# Fitting a minibinder to a charged site on a CsbD family protein

A surface crowded with charges is an awkward thing to bind. Every acid or base that a binder covers gives up water and needs a partner in return, and the nonpolar side chains among them ask for different company. That is the problem posed by this helical site on a CsbD family protein from Myxococcia, approached here with an 88-residue minibinder.

Target sequence: MTNKPNWWNTEHDSAWERVKSAMKRDWEQTKSDLTGNRKGKDLDQDVDDTVKQAAGKQSIPPTAMKNEPDSGKDTWDRVEEDHRYGVGARQQYGKDHNDWNDGLESKLREEWTDLRSGRTWDEVKMGVRRGWDRAKK

Starting binder: SLEEDLRFIFRLMRKFLKRFVSDEEKIDQGANVFVEAYQLYLAGKEDEAYDQLREKMRQIIGASEDLLDRFVNAFEILKELIKRRRQQ

This is the structural model for those sequences.
Amino acid sequence: MTNKPNWWNTEHDSAWERVKSAMKRDWEQTKSDLTGNRKGKDLDQDVDDTVKQAAGKQSIPPTAMKNEPDSGKDTWDRVEEDHRYGVGARQQYGKDHNDWNDGLESKLREEWTDLRSGRTWDEVKMGVRRGWDRAKK
Amino acid sequence: SLEEDLRFIFRLMRKFLKRFVSDEEKIDQGANVFVEAYQLYLAGKEDEAYDQLREKMRQIIGASEDLLDRFVNAFEILKELIKRRRQQ
């Protein structure tokens, strides 16, 4: 349920598949840390684990999740698209932009708006930036 | 009320920060950074809220860029938690 930019191809899919499990675990761990395990799950996933897993330098353990995820905007299913867009953007534009900057943000905002996803740039941009950062080459 | 929300944020973020920081003064200062960021967010200054959150947490705690990303995640989730409290 995925509107994808016109430049999206199998390389971007592969880039996302490499990191998505690590990023999901990081998101769930953050929810658990913040809420005392009322949301998310304590996966023993520290920040260093996520970075190494995303870089392919550490294996990703199986993820056991709670049965009844929250329906809020903080569920992984609701934010996955944002993170995926950021990972793909790094694959596409990483040679032209070393770091997140206003020029990159303007380009990604414009392309996101053109997708007509139903969610505004302001709603997604932090997830997009996280995807960009985790996909660092 | 706003006052109740800010106290909730302070207490919640103190608990969260204890997982990463042992210095009680830095934990209190860090929790206040989240409170200030939330107030900026409510004032419609969301970009400033995130920039200030990163800058001050870096200065107060010496957090790595990767840890700062997790703090940003926490702030995203915090905003949703407060919205849900208000809708009960």

All structures and binding outcomes here come from computation, and none is measured in an assay. Each design is made from, and compared with, the best so far: the incumbent.

## D to V at position 47

Is this change likely to make the binder stickier toward the target?

Prediction: Yes, likely stickier, and it becomes the incumbent. On binder helix 3, V47 trades a salt bridge with target K125 for contact with target D122. Binder E76 also gains a salt bridge to target R130, so the benefit may partly lie elsewhere.

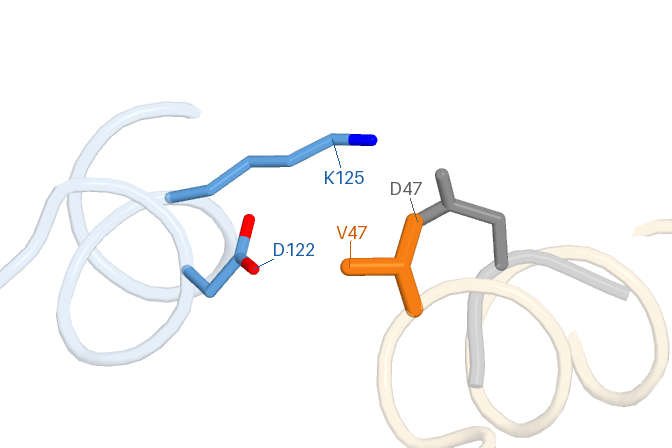
D to V at position 47 near target D122 and K125, with the old side chain gray, the new one orange and target residues blue. Here and below, any dashes link polar atoms that lie close in one sampled model; some don't hold up in repeat predictions, and the text doesn't count them.

## E to L at position 76, L to R at position 81

Do these helix 4 changes leave predicted binding unchanged?

Prediction: No, it goes down, and the incumbent stays. Binder L76 touches target W27 and M126 but cannot keep the salt bridge to R130. Binder R81 pairs with target D74, abandoning L34, T35 and K39. Either loss could be responsible.

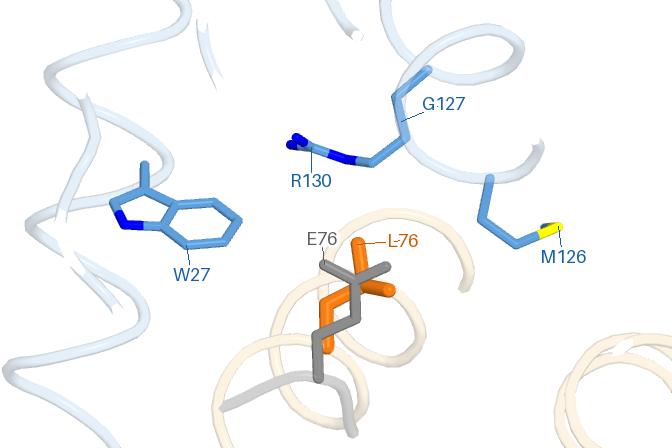
E to L at position 76, with target W27, M126 and R130.

## F to I at position 16, L to Y at 67, E to R at 76, I to K at 77

Does this design retain less predicted affinity than the incumbent?

Prediction: Yes, less, so it is dropped. The binder shifts pose. Its I16 still meets target D33 and L34, and its Y67 reaches W27 and M126, but its R76 finds no lasting partner. Binder I77 lay against target W27, T30, K31 and L34, whereas K77 touches only T35. Charge probably suits that nonpolar slot poorly.

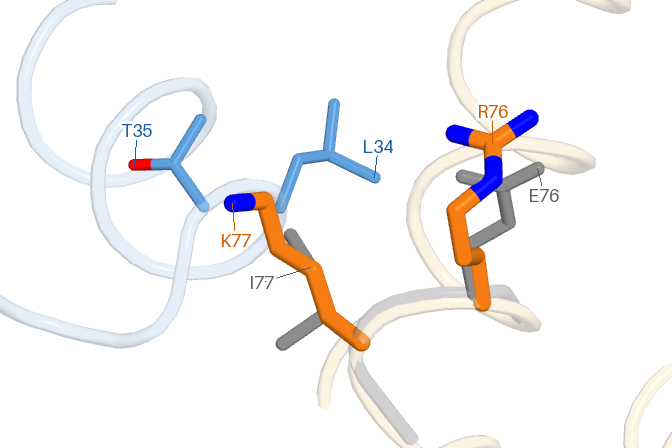
I to K at position 77 and E to R at 76 near target L34 and T35, with the old binder overlaid on the new pose.

## F to Y at position 16, R to T at position 70

Is the binder expected to be weaker with these changes?

Prediction: Yes, weaker, and the incumbent stands. Binder Y16 keeps the contacts with target D33 and L34. Binder T70 hydrogen-bonds to target D26 and R134, but arginine's salt bridges to D26 and D33 are gone, which looks like the costlier change.

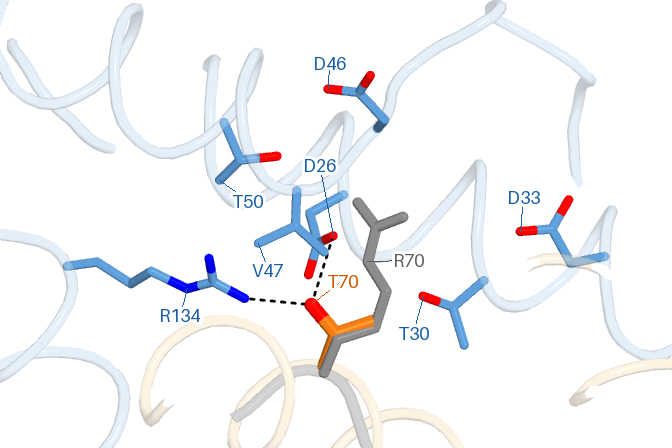
R to T at position 70, with target D26, D33, V47 and R134.

## L to F at position 12, R to I at position 54

Is this pair likely to make the binder stickier?

Prediction: No, likely far less sticky, and it is discarded. In the incumbent, binder L12 on helix 1 rests on target L34, and binder R54 on helix 3 lies beside the like-charged target R129. The new complex has no reliable placement, so contacts cannot explain the drop.

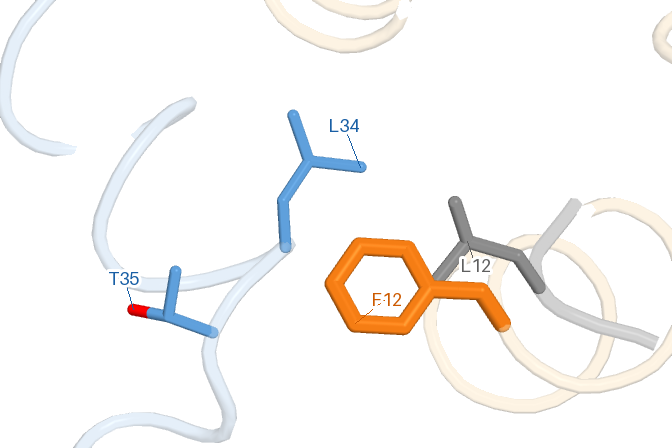
L to F at position 12, with target L34 and T35.

## E to S at position 46, D to L at 69, E to M at 80, R to E at 84

Does modelled binding stay the same?

Prediction: No, it goes up, and all four changes carry forward. Binder L69 removes an acid from beside target D133 while touching both it and R134. Binder M80 removes another from beside target D74 and meets W27 and T75. Binder E84 turns repulsion from target K39 into a salt bridge.

On helix 3, binder S46 gains contact with target M126, and binder Y50 gains a hydrogen bond to target D133. Relief of like-charge pairings is a plausible explanation, though no single change can claim the credit.

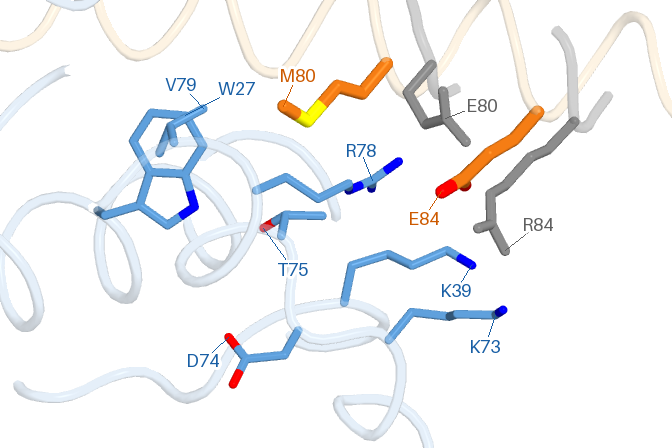
E to M at position 80 and R to E at 84, with target W27, K39, D74 and T75.

## S to Y at position 46, D to W at 66, L to Y at 69, E to Y at 76

Does this design hold less computed affinity than the incumbent?

Prediction: Yes, much less, and it is set aside. Binder W66 and Y69 spread over more of the target, including M23, while binder Y46 loses target M126. Binder Y76 still touches target W27 and R130, but without a salt bridge. The rings' wider coverage may not repay the cost of burying polar groups.

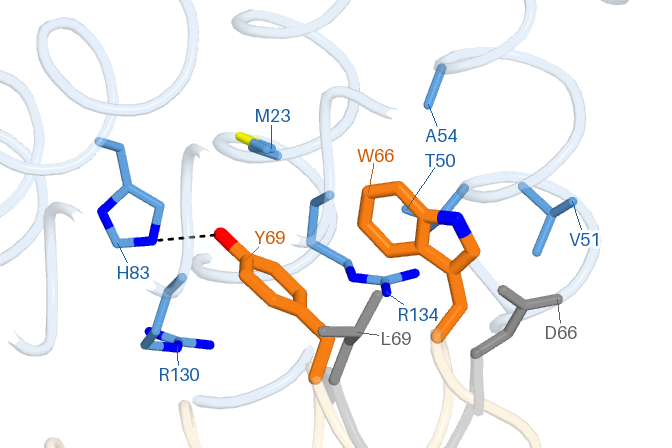
L to Y at position 69 and D to W at 66, with target M23, V51, H83 and R134.

## R to K at position 70, E to W at position 76

Do these changes make a weaker binder in the model?

Prediction: Yes, far weaker, so the incumbent remains. Binder K70 keeps the salt bridges to target D26 and D33 but loses the hydrogen bonds to the backbone of Q45 and D46. Binder W76 gives up target R130, and binder M80 loses target W27. Conserving the charge at 70 is not enough in this combination.

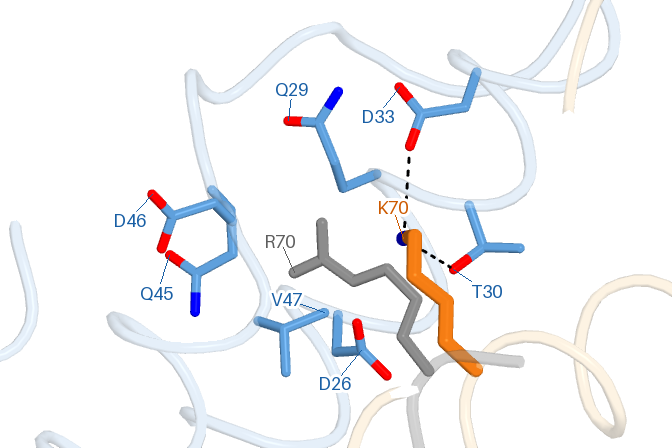
R to K at position 70, with target D26, T30, D33 and Q45.

## K to L at position 79

Is leucine here likely to make the binder stickier?

Prediction: No, likely less sticky, and lysine stays. Binder K79, on helix 4, has no persistent target contact. Leucine grazes target M126, which binder F75 now touches too. These contacts do not explain the decline.

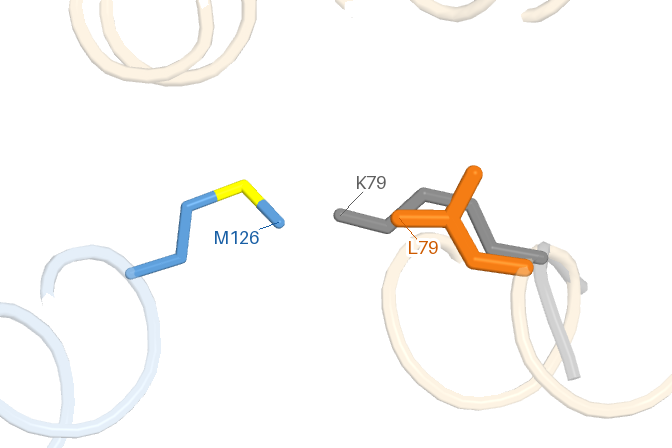
K to L at position 79, with target M126.

## L to I at position 69, E to D at position 76

Do these conservative changes leave predicted binding as it is?

Prediction: No, it falls, and neither is kept. Binder I69 adds target R130 to its neighbours D133 and R134. The shorter binder D76 keeps the salt bridge to target R130 but no longer reaches W27. Binder Y50 also loses target R129, R130 and its hydrogen bond to D133.

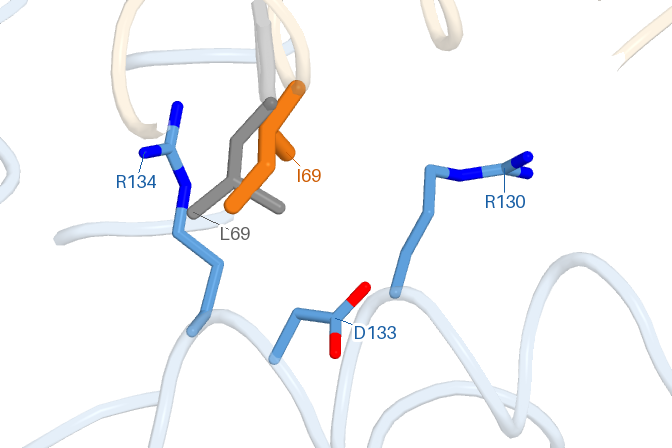
L to I at position 69, with target R130, D133 and R134.

## L to V at position 69

Does the valine design retain less predicted affinity?

Prediction: Yes, less, so leucine stays. Binder V69 touches the same target residues as isoleucine did, and binder Y50 suffers the same losses. With this change isolated, a reasonable inference is that branching next to the backbone fits less well and disturbs the tyrosine's contacts.

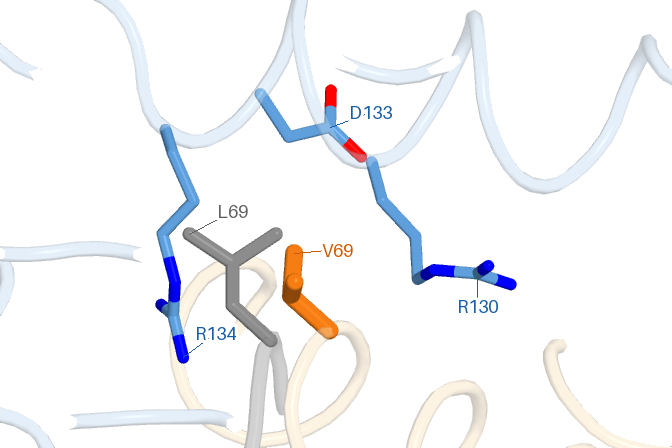
L to V at position 69, with target R130, D133 and R134.

## V to N at position 47, K to E at position 83

Is this design expected to be a weaker binder?

Prediction: No, a stronger one, and it becomes the incumbent. Binder V47 only brushed target K125, M126 and R129, whereas N47 hydrogen-bonds to target E105 and R129. An amide can both donate and accept, which suits an acid beside a base. Binder position 83 has no lasting contact either way, but the charge reversal could still contribute.

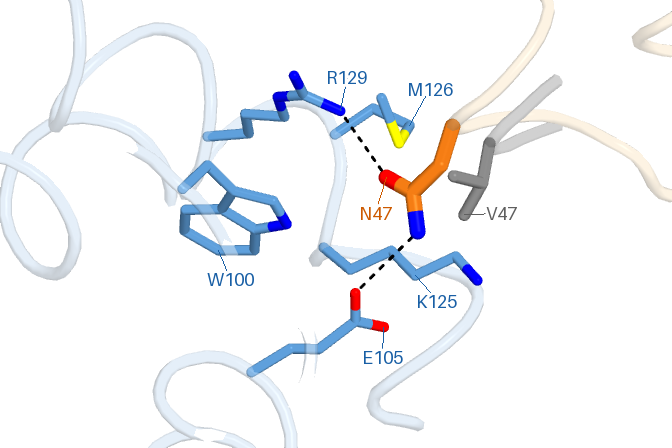
V to N at position 47, with target E105, K125, M126 and R129.

## Y to L at position 50, L to V at 67, R to M at 70, L to N at 78

Are these changes likely to give a stickier binder?

Prediction: No, likely far less sticky, and they are dropped. Binder L50 keeps target M126 but loses R129 and the hydrogen bond to D133. Binder M70 keeps only target V47, forfeiting its salt bridges. Binder V67 and N78 have little contact, with target V47 and L34 respectively, so the lost polar bonds are the likelier cause.

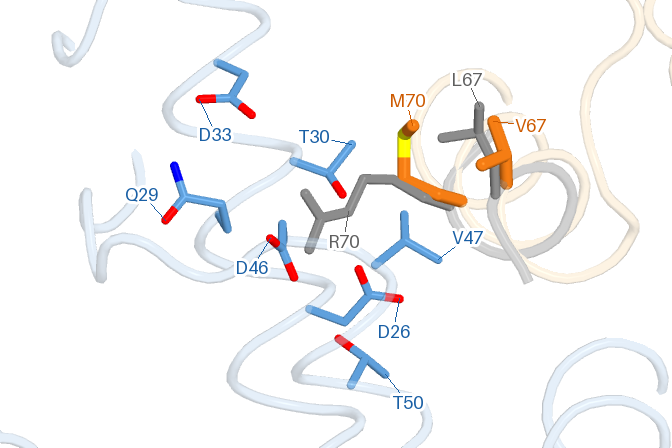
R to M at position 70 and L to V at 67, with target D26, D33 and V47.

## N to D at position 73, L to R at position 81

Is computed binding unaffected by this pair?

Prediction: No, it goes down, and the incumbent holds. On helix 4, binder D73 gains salt bridges to target R130 and R134, but a hydrogen bond to D26 becomes a like-charge pairing. Binder R81 again turns to target D74, leaving T35 and K39, and binder E84 loses its bridge to target K39.

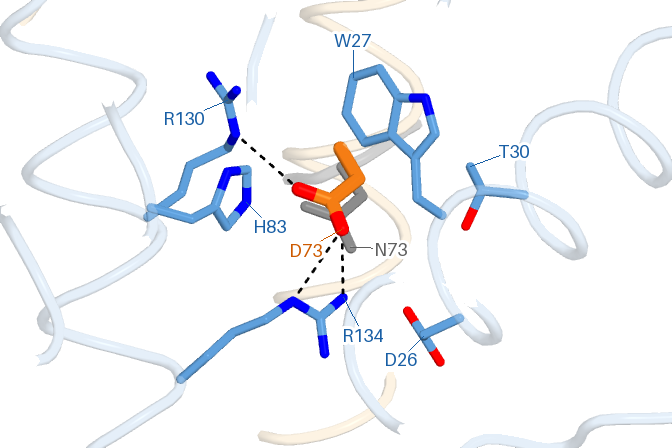
N to D at position 73, with target D26, W27, R130 and R134.

## D to N at position 66, L to Y at 69, R to E at 70, E to D at 76

Does this design keep less modelled affinity than the incumbent?

Prediction: Yes, far less, and it is discarded. Binder E70 bridges to target R134 but puts an acid beside D26, where arginine paired with both D26 and D33. Binder N66 loses a salt bridge to target K137, D76 loses target W27, and Y69 adds target R130. The charge reversal is a plausible main cost.

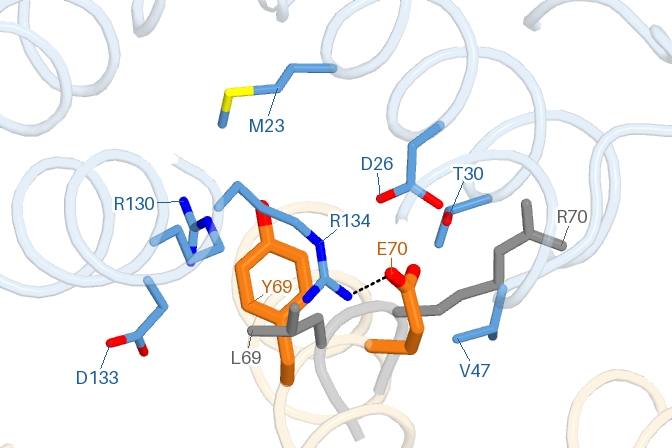
R to E at position 70 and L to Y at 69, with target D26, R130, D133 and R134.

## N to D at position 73

Is this change alone predicted to weaken the binder?

Prediction: Yes, it is weaker, so asparagine stays. Binder D73 again bridges to target R130 and R134 while sitting near D26. Repulsion and the lost hydrogen bond to D26 apparently outweigh the new salt bridges.

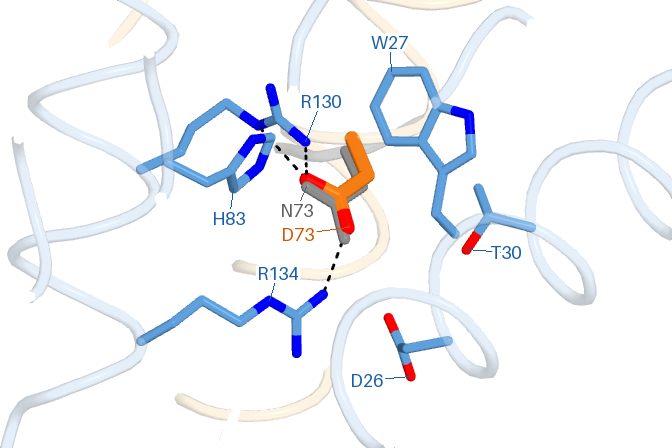
N to D at position 73, with target D26, T30, R130 and R134.

## L to E at position 2

Is glutamate here likely to make the binder stickier?

Prediction: No, likely about the same, and the incumbent is retained. Neither side chain at this end of binder helix 1 has steady target contact. A new hydrogen bond from binder R19 to the backbone of target D33 brings no evident benefit.

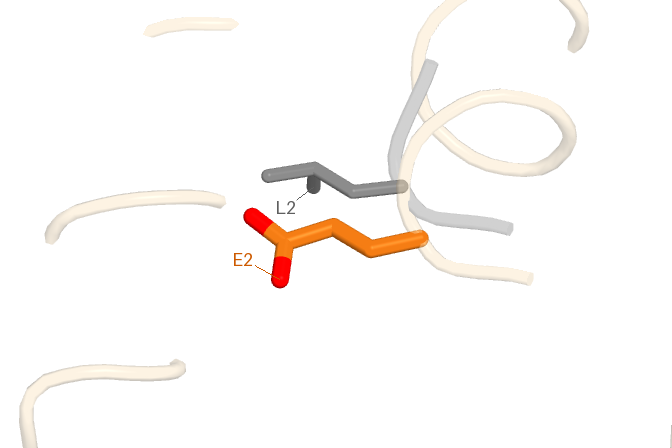
L to E at position 2, with no target residue near enough to draw.

## R to M at position 19, N to L at 47, E to Q at 76, E to L at 84

Do these changes leave predicted binding unchanged?

Prediction: No, it drops sharply, and none is kept. The original binder side chains made salt bridges or hydrogen bonds with target D33, E105, R129, R130 and K39. Without them the binder adopts another pose, its M19 against target W16 and its L47 against target R84. Together, those polar pairs probably help fix the orientation.

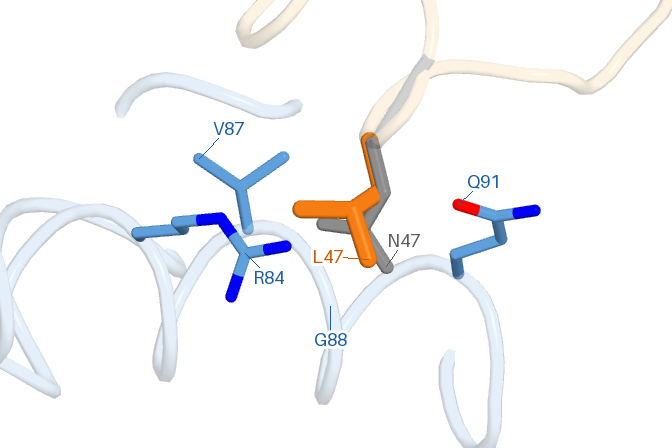
N to L at position 47 near target R84, G88 and Q91, with the old binder overlaid on the new pose.

## S to Q at position 46, L to D at 69, E to M at 76, M to I at 80

Does this design retain less expected affinity?

Prediction: Yes, less, and the incumbent stays. Binder Q46 trades target M126 for D122 and K125, and binder I80 adds target R78. Binder D69 bridges to target R130 and R134 but lies near the acidic D26. Binder M76 touches more of the target yet loses its salt bridge to R130. The altered charges may be to blame.

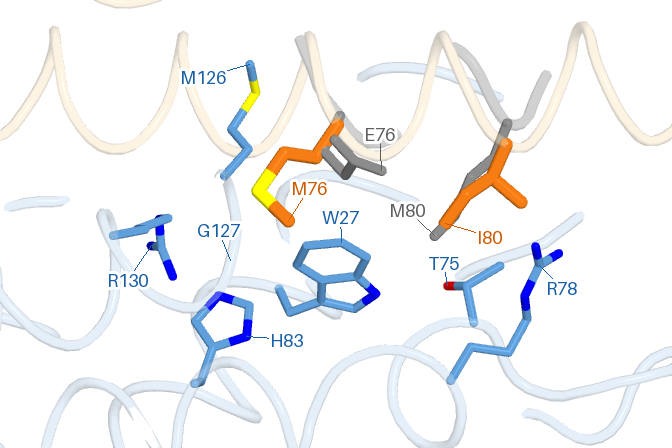
E to M at position 76 and M to I at 80, with target W27, T75, M126 and R130.

## What this target wants from a binder

The best design is the one that introduced N47 and E83, and it also carries S46, L69, M80 and E84. It is predicted to bind far better than the start, with a confidently modelled interface.

Final binder: SLEEDLRFIFRLMRKFLKRFVSDEEKIDQGANVFVEAYQLYLAGKSNEAYDQLREKMRQIIGASEDLLLRFVNAFEILKMLIEERRQQ

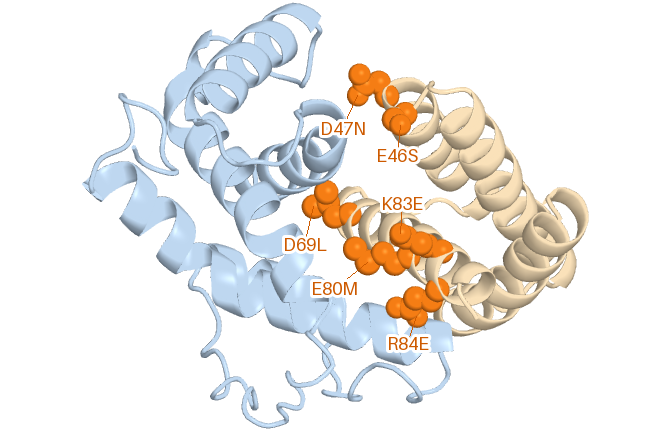
The final complex, with the target pale blue, the binder pale orange and side chains that differ from the start as orange spheres.

The predictions favor an interface centred on binder helix 4. They favor arginine at 70 for target D26 and D33, neutral asparagine at 73 beside D26, and glutamate at 76, long enough to touch W27 while pairing with R130. Leucine at 69, nonpolar side chains at 77, 80 and 81, and an acid at 84 facing target K39 complete that face.

On binder helix 3, they favor an amide at 47 for target E105 and R129, and tyrosine at 50 for M126 and D133. On helix 1, the best design covers target L34 with L12, M13 and F16, and pairs its R19 with target D33.

The predictions disfavor acids near target D26, valine at binder position 69, leucine at 79, and trading well-paired charges for bulk. Only the preferences at 69, 73 and 79 rest on single changes. The others come from grouped changes or modelled contacts and are less certain.